A binder for this site on a PqqD family protein from Victivallales faced a twofold chemical problem. It had to cover hydrophobic side chains spread across helices and strands, while offering hydrogen bonds to the polar groups among them, which are costly to take out of water without a new partner. All structures and outcomes here were computed, and none was checked by experiment.

Target sequence: MKIKDGYILREIAEIPVAVPVNDAARSFNGMIRLNSTGAFLWRLLERKMEKEQLAEACVCRYRIDRSEAEKHVTEFLDLLRKNGLLDE

Starting binder: SLFQIYRYALNFLKGKKPEPGMSPKEFKRFKKGMAKILKKGGFDIKDFDKNLDKFFSFIRKELAKQQ

The two are predicted to dock like this:
């Protein structure tokens, strides 16, 4: 799974924003603000990733339990799906 | 949730209230950063309602130049 094509990750005053480009910009006049943890997963998802890889990255980065990381990763992936941002 | 996404409309720049999950300090910094980008293009923030599409188009172009 990965982020759909047509978004780039940038920063405004050190705050992460995903901005639509090309075809995505024609259907969405705005941008997506992420918190720092959302931006971390977004960067990983700019290439094809498995859920297990994302959970492991969270365990290493945030020093949380594997089961806790899996829960948060699932929630984030569901949020991306709900917003039409996930390519599976 | 630990991970958060906020879709963003330009009326945020007129608002005095921070978005959910953004501290007042981050909100002020983000608004200032947005205003700085728009000023480069000669945009006046008080006209943003009339030029919403142009505002987002310009911001996207400027952010694409980063890196």
């Amino acid at each position: 799974m990965k982020i759909k094509d047509g978004y780039i990750l940038r920063e405004i005053a050190e705050i992460p924003v995903a901005v639509p480009v090309n075809d995505a910009a024609r259907s969405f006049n705005g941008m997506i603000r992420l918190n720092s943890t959302g931006a971390f997963l977004w960067r990983l998802l700019e290439r094809k990733m498995e859920k297990e890889q994302l959970a492991e990255a969270c365990v290493c980065r945030y020093r949380i339990d594997r089961s806790e990381a899996e829960k948060h990763v699932t929630e984030f992936l569901d949020l991306l799906r709900k917003n039409g941002l996930l390519d599976e | 949730s630990l991970f958060q996404i906020y879709r963003y409309a330009l009326n945020f720049l007129k608002g005095k209230k921070p978005e959910p999950g953004m501290s007042p300090k981050e909100f002020k910094r983000f608004k200032k950063g947005m205003a700085k980008i728009l000023k480069k293009g000669g945009f006046d923030i008080k006209d943003f309602d009339k030029n919403l599409d142009k505002f987002f188009s310009f911001i996207r172009k400027e952010l694409a130049k980063q890196q």

In the starting model, the binder's opening loop lay against the target's helices, its short strand paired with a target strand, and its second and fourth helices covered the neighbouring sheet. A script chose the substitutions, applying each set to the running best, which at first was the starting binder.

The first design had glutamine in place of Leu2, tryptophan in place of Ile5 and threonine in place of Leu63, and its predicted recognition of the target was poorer than the starting binder's. Gln2 kept the loop's backbone hydrogen bonds but stopped packing against target Thr37 and His72. On the strand, bulky Trp5 exchanged target Phe76 and Leu80 for Asn83 and Leu85, while in the fourth helix small Thr63 lost target Ile12 and Val19. Reduced hydrophobic coverage was a plausible cause.

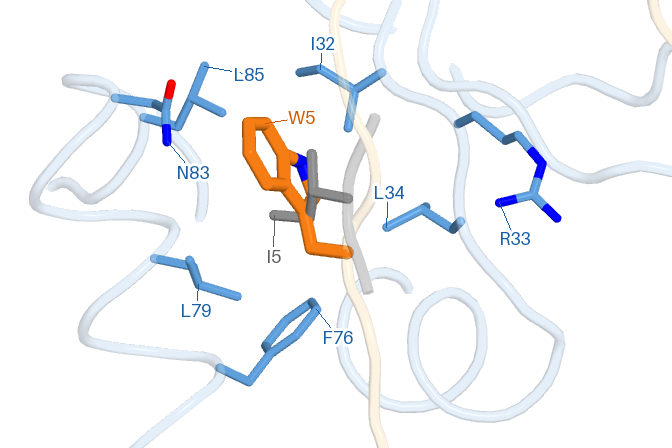
Tryptophan in place of Ile5 near target Leu34, Phe76 and Leu79, with the old side chain gray, the new one orange and target residues blue. In every panel, a dashed line is a polar contact in that particular model; the text follows the consensus of the predictions, so the two can differ.

With glutamine in place of both Met22 and Arg29, and phenylalanine in place of Ile37, the binder was predicted to underperform the running best. Loop residue Met22 had rested against target Arg33. In the second helix, Arg29 had hydrogen-bonded to the backbone of target Ala13, and Ile37 had touched target Ile12. The new complex could not be modelled reliably, leaving the fate of those contacts unknown.

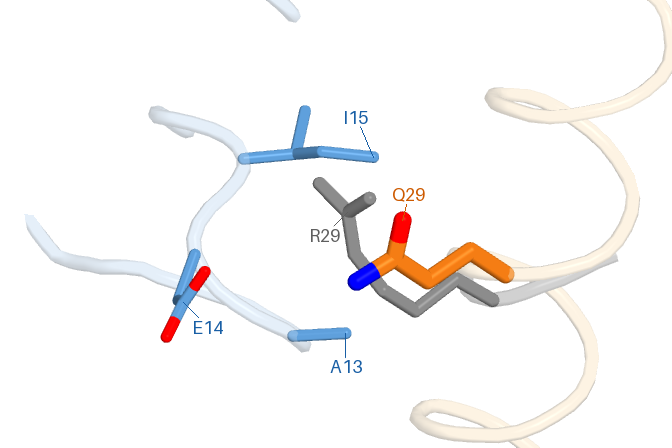
Glutamine in place of Arg29, overlaid on the earlier pose beside target Ala13, Glu14 and Ile15.

Lysine in place of Phe3, leucine in place of Arg7 and tryptophan in place of Arg29 gave what was expected to be a far worse binder. No dependable arrangement emerged. Previously, Arg7 had lain against target Phe28, and Phe3 had occupied a pocket formed by target Thr37, Gly38, Leu41, Cys58, His72 and Phe76. A charged lysine would suit that largely nonpolar pocket poorly, although its effect was not isolated.

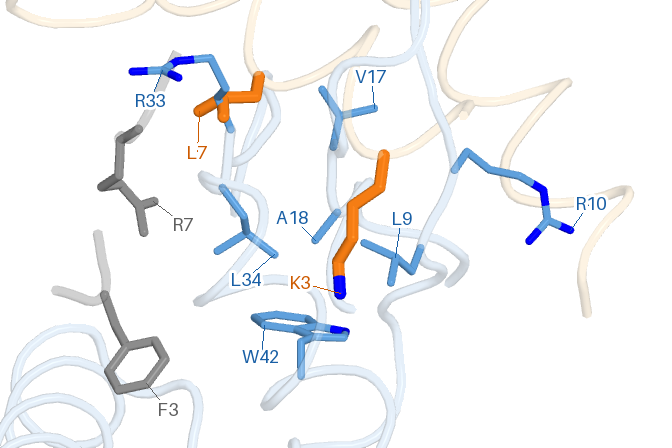
Lysine in place of Phe3 and leucine in place of Arg7, overlaid on the earlier pose with target residues including Arg33, Leu34 and Trp42.

In the design with arginine in place of Glu26, tyrosine in place of Arg29 and leucine in place of Met34, computed recognition was poorer than in the running best. All three sat in the second helix, where Glu26 had grazed target Ile15, Arg29 had engaged target Ala13, and Met34 had covered target Ile12 and Met31. The binder's new placement was too uncertain to show which change mattered.

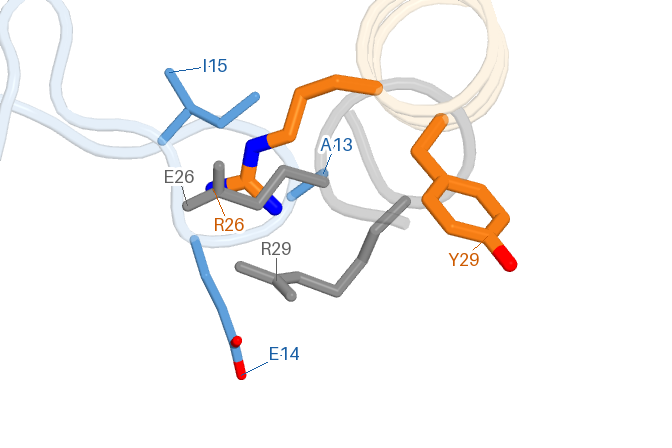
Arginine in place of Glu26 and tyrosine in place of Arg29, with target Ala13, Glu14 and Ile15.

Carrying isoleucine in place of Phe3, arginine in place of Tyr6 and tyrosine in place of Ile59, the binder fell far below the running best in the prediction. Tyr6 had paired backbones with target Arg33, and Ile59 had touched target Met31. Isoleucine may have been a poor stand-in for the flat ring of Phe3, but there was no trustworthy model to confirm this.

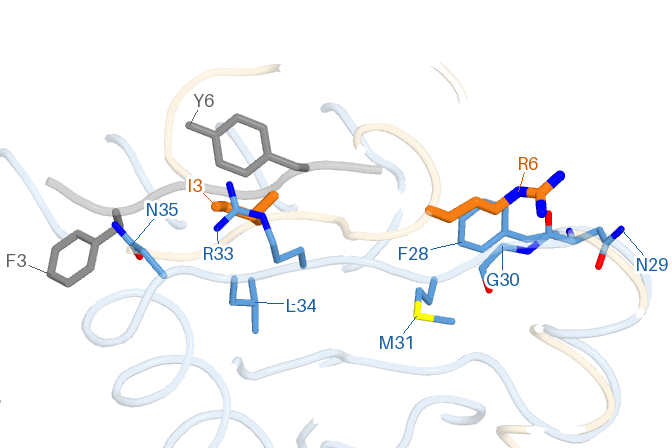
Isoleucine in place of Phe3 and arginine in place of Tyr6, overlaid on the earlier pose with target residues including Met31, Arg33 and Asn35.

Threonine in place of Arg7, histidine in place of Glu19 and arginine in place of Ala64 amounted to a roughly neutral change in predicted binding. Thr7 still touched target Phe28 and hydrogen-bonded to target Asn83, while loop position 19 remained without a steady partner. Where Ala64 had only brushed the target, Arg64 reached target Ile8 and Val21 and formed hydrogen bonds with Arg10 and Asn22. Added contacts thus did not guarantee a gain, and the starting binder remained the running best.

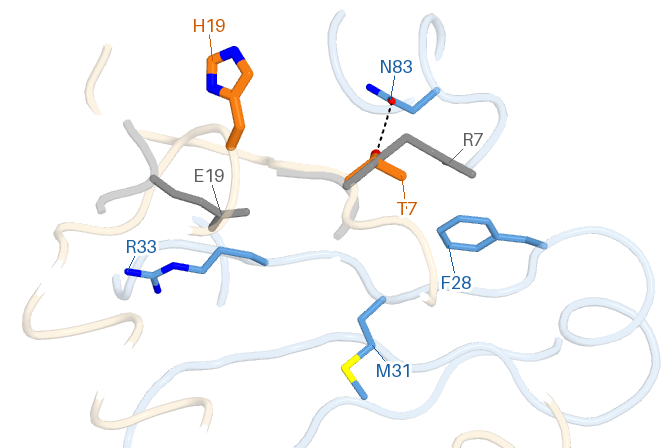
Threonine in place of Arg7 and histidine in place of Glu19, with target Phe28, Met31, Arg33 and Asn83.

In the design with isoleucine in place of Tyr8, histidine in place of Ala9 and methionine in place of Arg60, predicted recognition improved over the running best. Ile8 kept the backbone pairing with target Met31 and added packing against target Arg33, and His9 met target Phe28, which alanine had not. Met60 gave up arginine's hydrogen bond to target Asn29 and its contact with Ala25, but stayed on Val19 and Pro20, a nonpolar patch that may suit an uncharged chain. All three substitutions were carried forward.

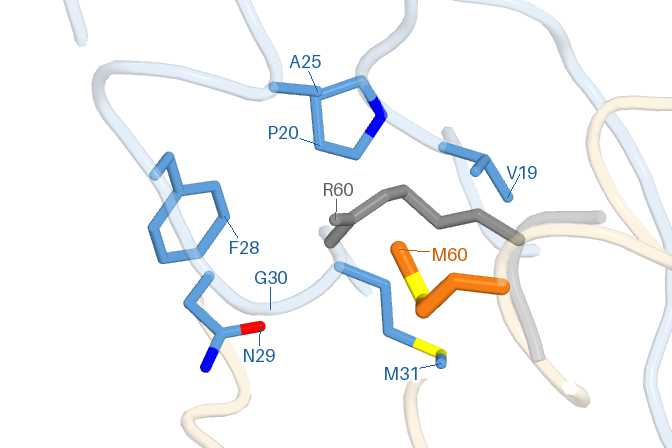
Methionine in place of Arg60, with target residues including Val19, Pro20 and Asn29.

With aspartate in place of Ser1, valine in place of Ile5 and histidine in place of Leu63, the binder was predicted to underperform the new running best. Asp1 lost serine's hydrogen bond to target Glu75, whose like charge might repel it. Val5 kept isoleucine's partners, but His63 left target Arg10, Ile12 and Val19 for target Ile8. The contacts therefore pointed more toward binder positions 1 and 63.

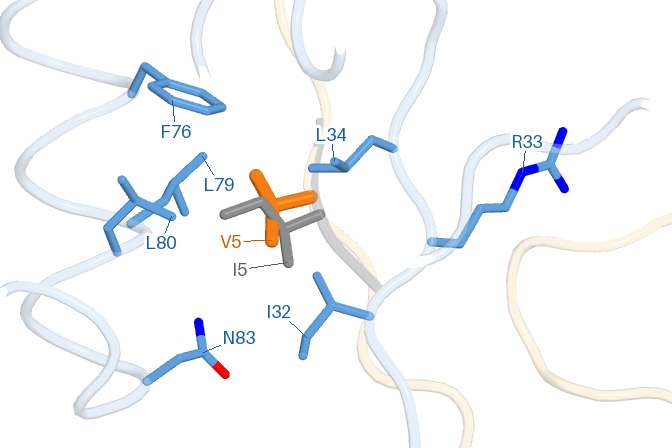
Valine in place of Ile5, with target residues including Leu34, Phe76 and Leu79.

Glutamate in place of Arg7, threonine in place of Ile8 and glutamine in place of Leu63 made a far worse binder by computation. No reliable bound structure was found. Arg7 had hydrogen-bonded to target Asn83, while the other two positions had covered hydrophobic groups, including target Met31, Ile12 and Val19. Polar replacements would probably gain less from being buried there.

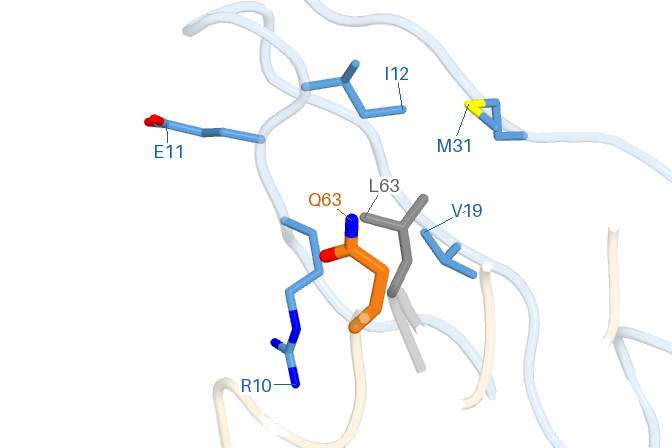
Glutamine in place of Leu63, overlaid on the earlier pose near target Arg10, Ile12 and Val19.

In the design with tyrosine in place of Phe3, leucine in place of Ile5 and alanine in place of Arg7, modelled recognition was poorer than in the running best. Tyr3 stayed in the pocket but lost target Gly38 and Cys58, suggesting little room for its added hydroxyl. Leu5, branched differently from isoleucine, traded target Phe76 for Ile32. Ala7 kept target Phe28 but lost the hydrogen bonding to Asn83.

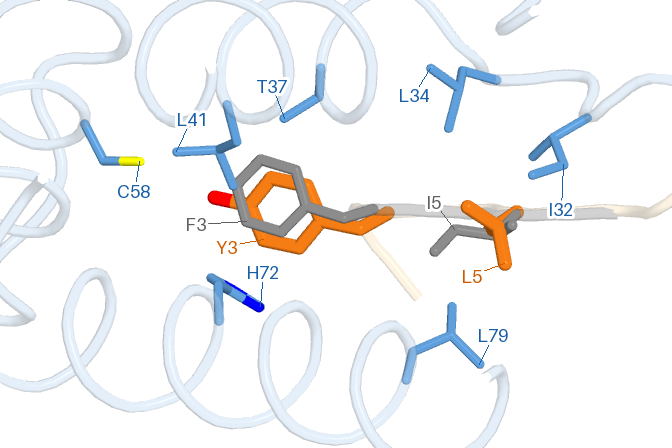
Tyrosine in place of Phe3 and leucine in place of Ile5, with target residues including Leu34, Leu41, Cys58 and His72.

With methionine in place of both Ile8 and Leu63, and proline in place of Met22, the binder was expected to perform far below the running best. The original residues had together covered target Arg10, Ile12, Val19, Met31 and Arg33, and their replacements could not be placed with confidence. Keeping these side chains nonpolar was evidently not enough, perhaps because shape and backbone flexibility also mattered.

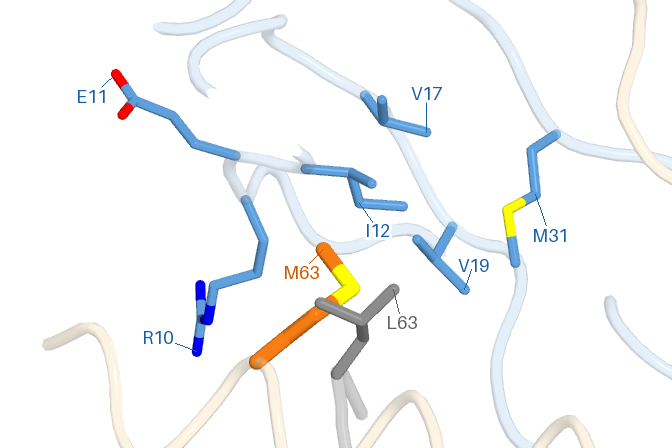
Methionine in place of Leu63, with target residues including Arg10, Ile12 and Val19.

Asparagine in place of Leu2, with alanine in place of both Ile8 and Glu26, yielded a worse predicted binder. The binder shifted on the target. Asn2 lost the backbone hydrogen bonds to target Asn35 and Thr37, Ala8 no longer paired with target Met31, and Ala26 could not keep the salt bridge that glutamate had by then formed with target Arg33. Even the binder's unchanged Phe3 lost pocket contacts, showing how far local changes could spread.

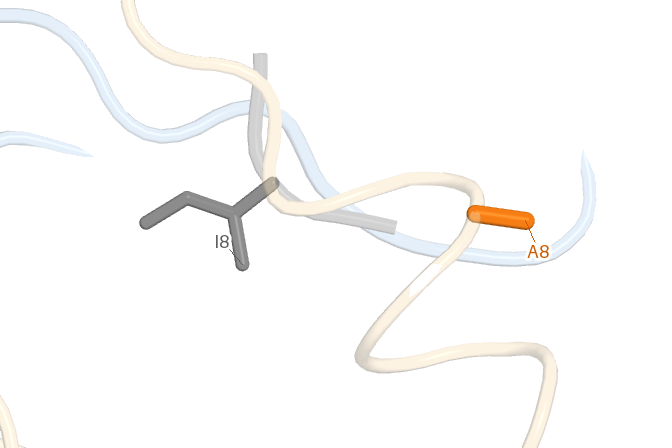
Alanine in place of Ile8, with the old binder overlaid on the new pose and no target residue near enough to draw.

In the design with glutamate in place of Gly33, isoleucine in place of Phe48 and alanine in place of Phe55, computed recognition improved over the running best. Glu33, in the second helix, settled against target Ala13, which glycine had only skimmed. Glutamate also favors a helix more than glycine does, which may have helped. Binder positions 48 and 55 had no lasting target contact before or after, so any contribution was presumably indirect. This design became the running best.

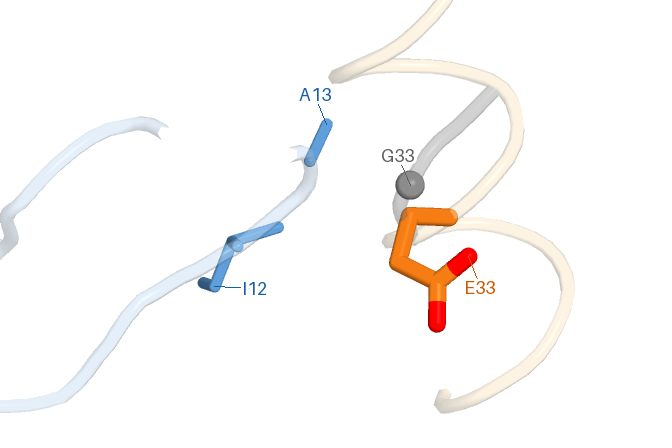
Glutamate in place of Gly33, beside target Ile12 and Ala13.

Given phenylalanine in place of Leu10, aspartate in place of Glu26 and leucine in place of Phe30, the binder was predicted to trail the running best by a wide margin. Phe10 kept a backbone hydrogen bond to target Asn29, and Asp26 formed a salt bridge with target Arg33, which Glu26 scarcely reached in the running best. Leu30 retained target Ile12 and Ile15 but lost Val17, and the binder's Gly21 lost its hydrogen bond to target Arg33. These mixed changes did not readily explain so large a drop.

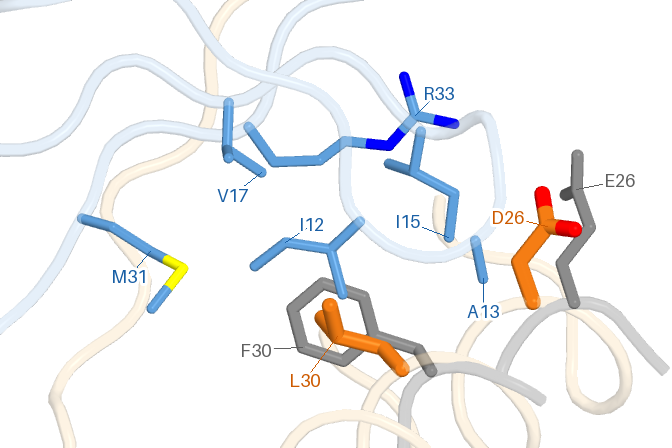
Leucine in place of Phe30 and aspartate in place of Glu26, with target residues including Ile12, Ile15, Val17 and Arg33.

Alanine in place of Leu10, proline in place of Leu52 and valine in place of Ala64 produced a far better binder in the prediction. Val64 kept the backbone hydrogen bond to target Arg10 and added packing against target Val19 and Val21, a natural match for a small branched hydrocarbon. Ala10 and Pro52 both let go of target Asn29, while the binder's Pro20 and Met22 engaged target Arg33. Valine offered the simplest explanation but was not tested alone, and all three substitutions were kept.

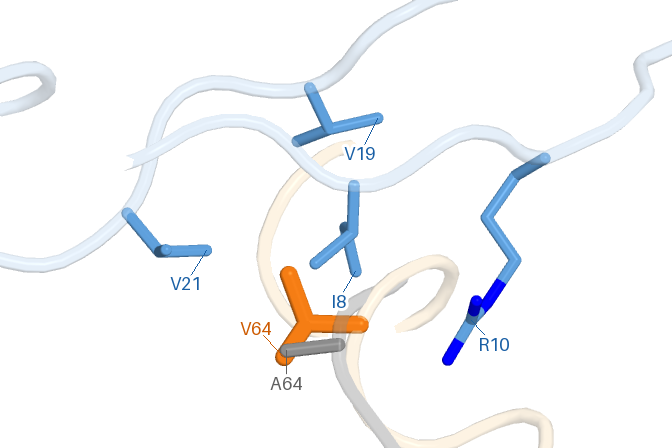
Valine in place of Ala64, with target Ile8, Arg10, Val19 and Val21.

In the design with aspartate in place of Glu19, valine in place of Phe30 and phenylalanine in place of Leu63, predicted recognition was far poorer than in the running best. Asp19 lost a marginal contact with target Arg33. Val30 reached target Ile12 but no longer Ile15 or Val17, and Phe63 stopped packing against target Arg10 and Val19. One side chain seemed too short for its patch and the other awkwardly shaped.

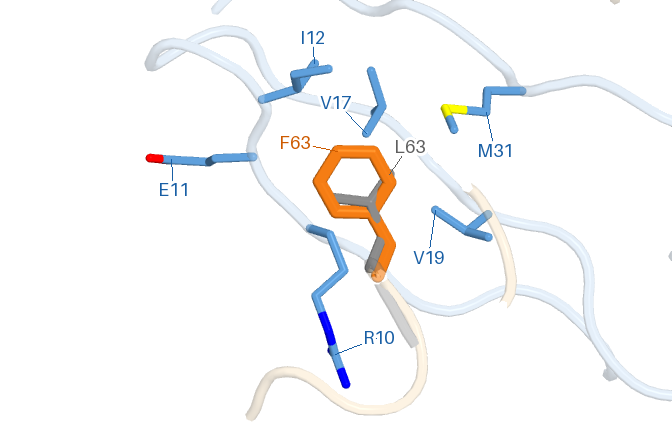
Phenylalanine in place of Leu63, with target residues including Arg10, Ile12, Val19 and Met31.

With leucine in place of each of Tyr6, Ile8 and Phe30, the binder roughly matched the running best in modelled binding. Leu6 and Leu8 preserved the strand pairing with target Arg33 and Met31, which used backbone atoms. Leu30 again lost target Val17, so that loss alone was unlikely to explain the large drop in the earlier Leu30 design. These substitutions were not adopted.

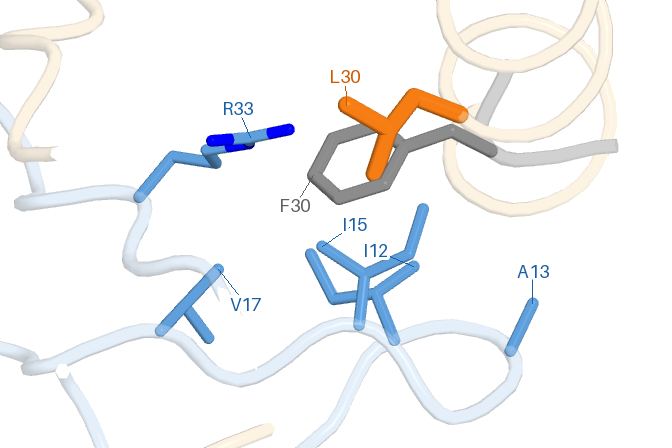
Leucine in place of Phe30, with target residues including Ile12, Ile15 and Val17.

Isoleucine in place of both Arg7 and Ala35, with leucine in place of Phe12, gave what was expected to be a better binder. Ile7 kept target Phe28, a fitting neighbour for a nonpolar side chain, and dropped the hydrogen bond to target Asn83, which appeared dispensable. Binder positions 12 and 35 stayed clear of the target, while Ile5 gained target Ile32 but lost Phe76 and Leu80. The contacts left the gain largely unexplained, and the three substitutions were carried forward together.

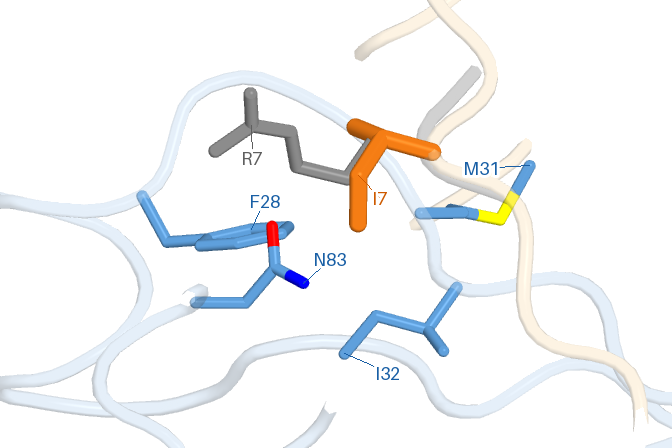
Isoleucine in place of Arg7, with target Phe28, Met31, Ile32 and Asn83.

In the design with proline in place of Glu19, tryptophan in place of Phe56 and isoleucine in place of Met60, computed recognition was far poorer than in the running best. Trp56 added target Asn29 to its contacts with Gly30 and Met31, but Ile60, with less reach than methionine, kept target Val19 and lost Pro20 and Met31. Pro19 made no steady contact, and the binder's nearby Pro20 and Met22 released target Arg33, possibly because the new proline reshaped their loop.

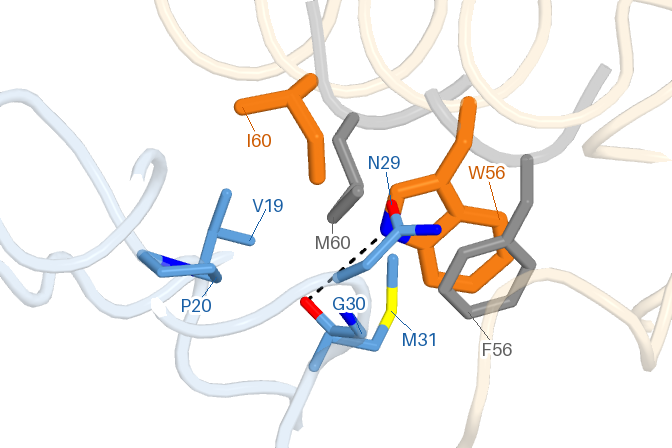
Isoleucine in place of Met60 and tryptophan in place of Phe56, with target Val19, Pro20, Asn29, Gly30 and Met31.

The best design overall was the one that introduced Ile7, Leu12 and Ile35 into a binder already carrying Ile8, His9, Ala10, Glu33, Ile48, Pro52, Ala55, Met60 and Val64. It was predicted to bind far better than the starting binder, with a confidently modelled interface.

Final binder: SLFQIYIIHANLLKGKKPEPGMSPKEFKRFKKEMIKILKKGGFDIKDIDKNPDKAFSFIMKELVKQQ

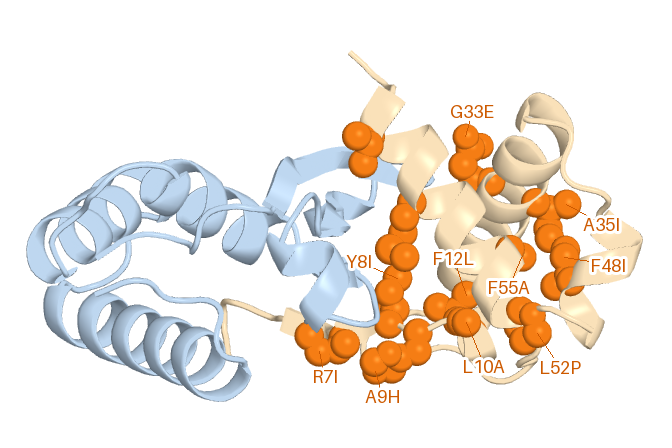
The whole final complex, with the target pale blue, the binder pale orange and side chains that differ from the start shown as orange spheres.

Because substitutions always came in groups, the preferences at single positions remained inferences. Against the target's helices, the predictions favored leucine at binder position 2, phenylalanine at 3 and isoleucine at 5. Along the strand, they favored backbone pairing from positions 6 and 8 to target Arg33 and Met31, with isoleucine or leucine at 8, and packing against target Phe28 from position 7, which needed no charge.

Across the target's sheet, they favored well-fitted nonpolar side chains: the binder's Phe30 over target Ile12, Ile15 and Val17, though leucine was tolerated in one setting, Met60 over target Val19 and Pro20, and Leu63 and Val64 packing nearby while their backbones bonded to target Arg10. They argued against polar residues at these hydrophobic contacts and against disturbing the binder's Met22 loop or Arg29. Above all, they favored leaving the binder's Phe3, Ile5 and Leu63 intact, since every design that replaced one of them, even with a close chemical relative, was predicted to bind less well.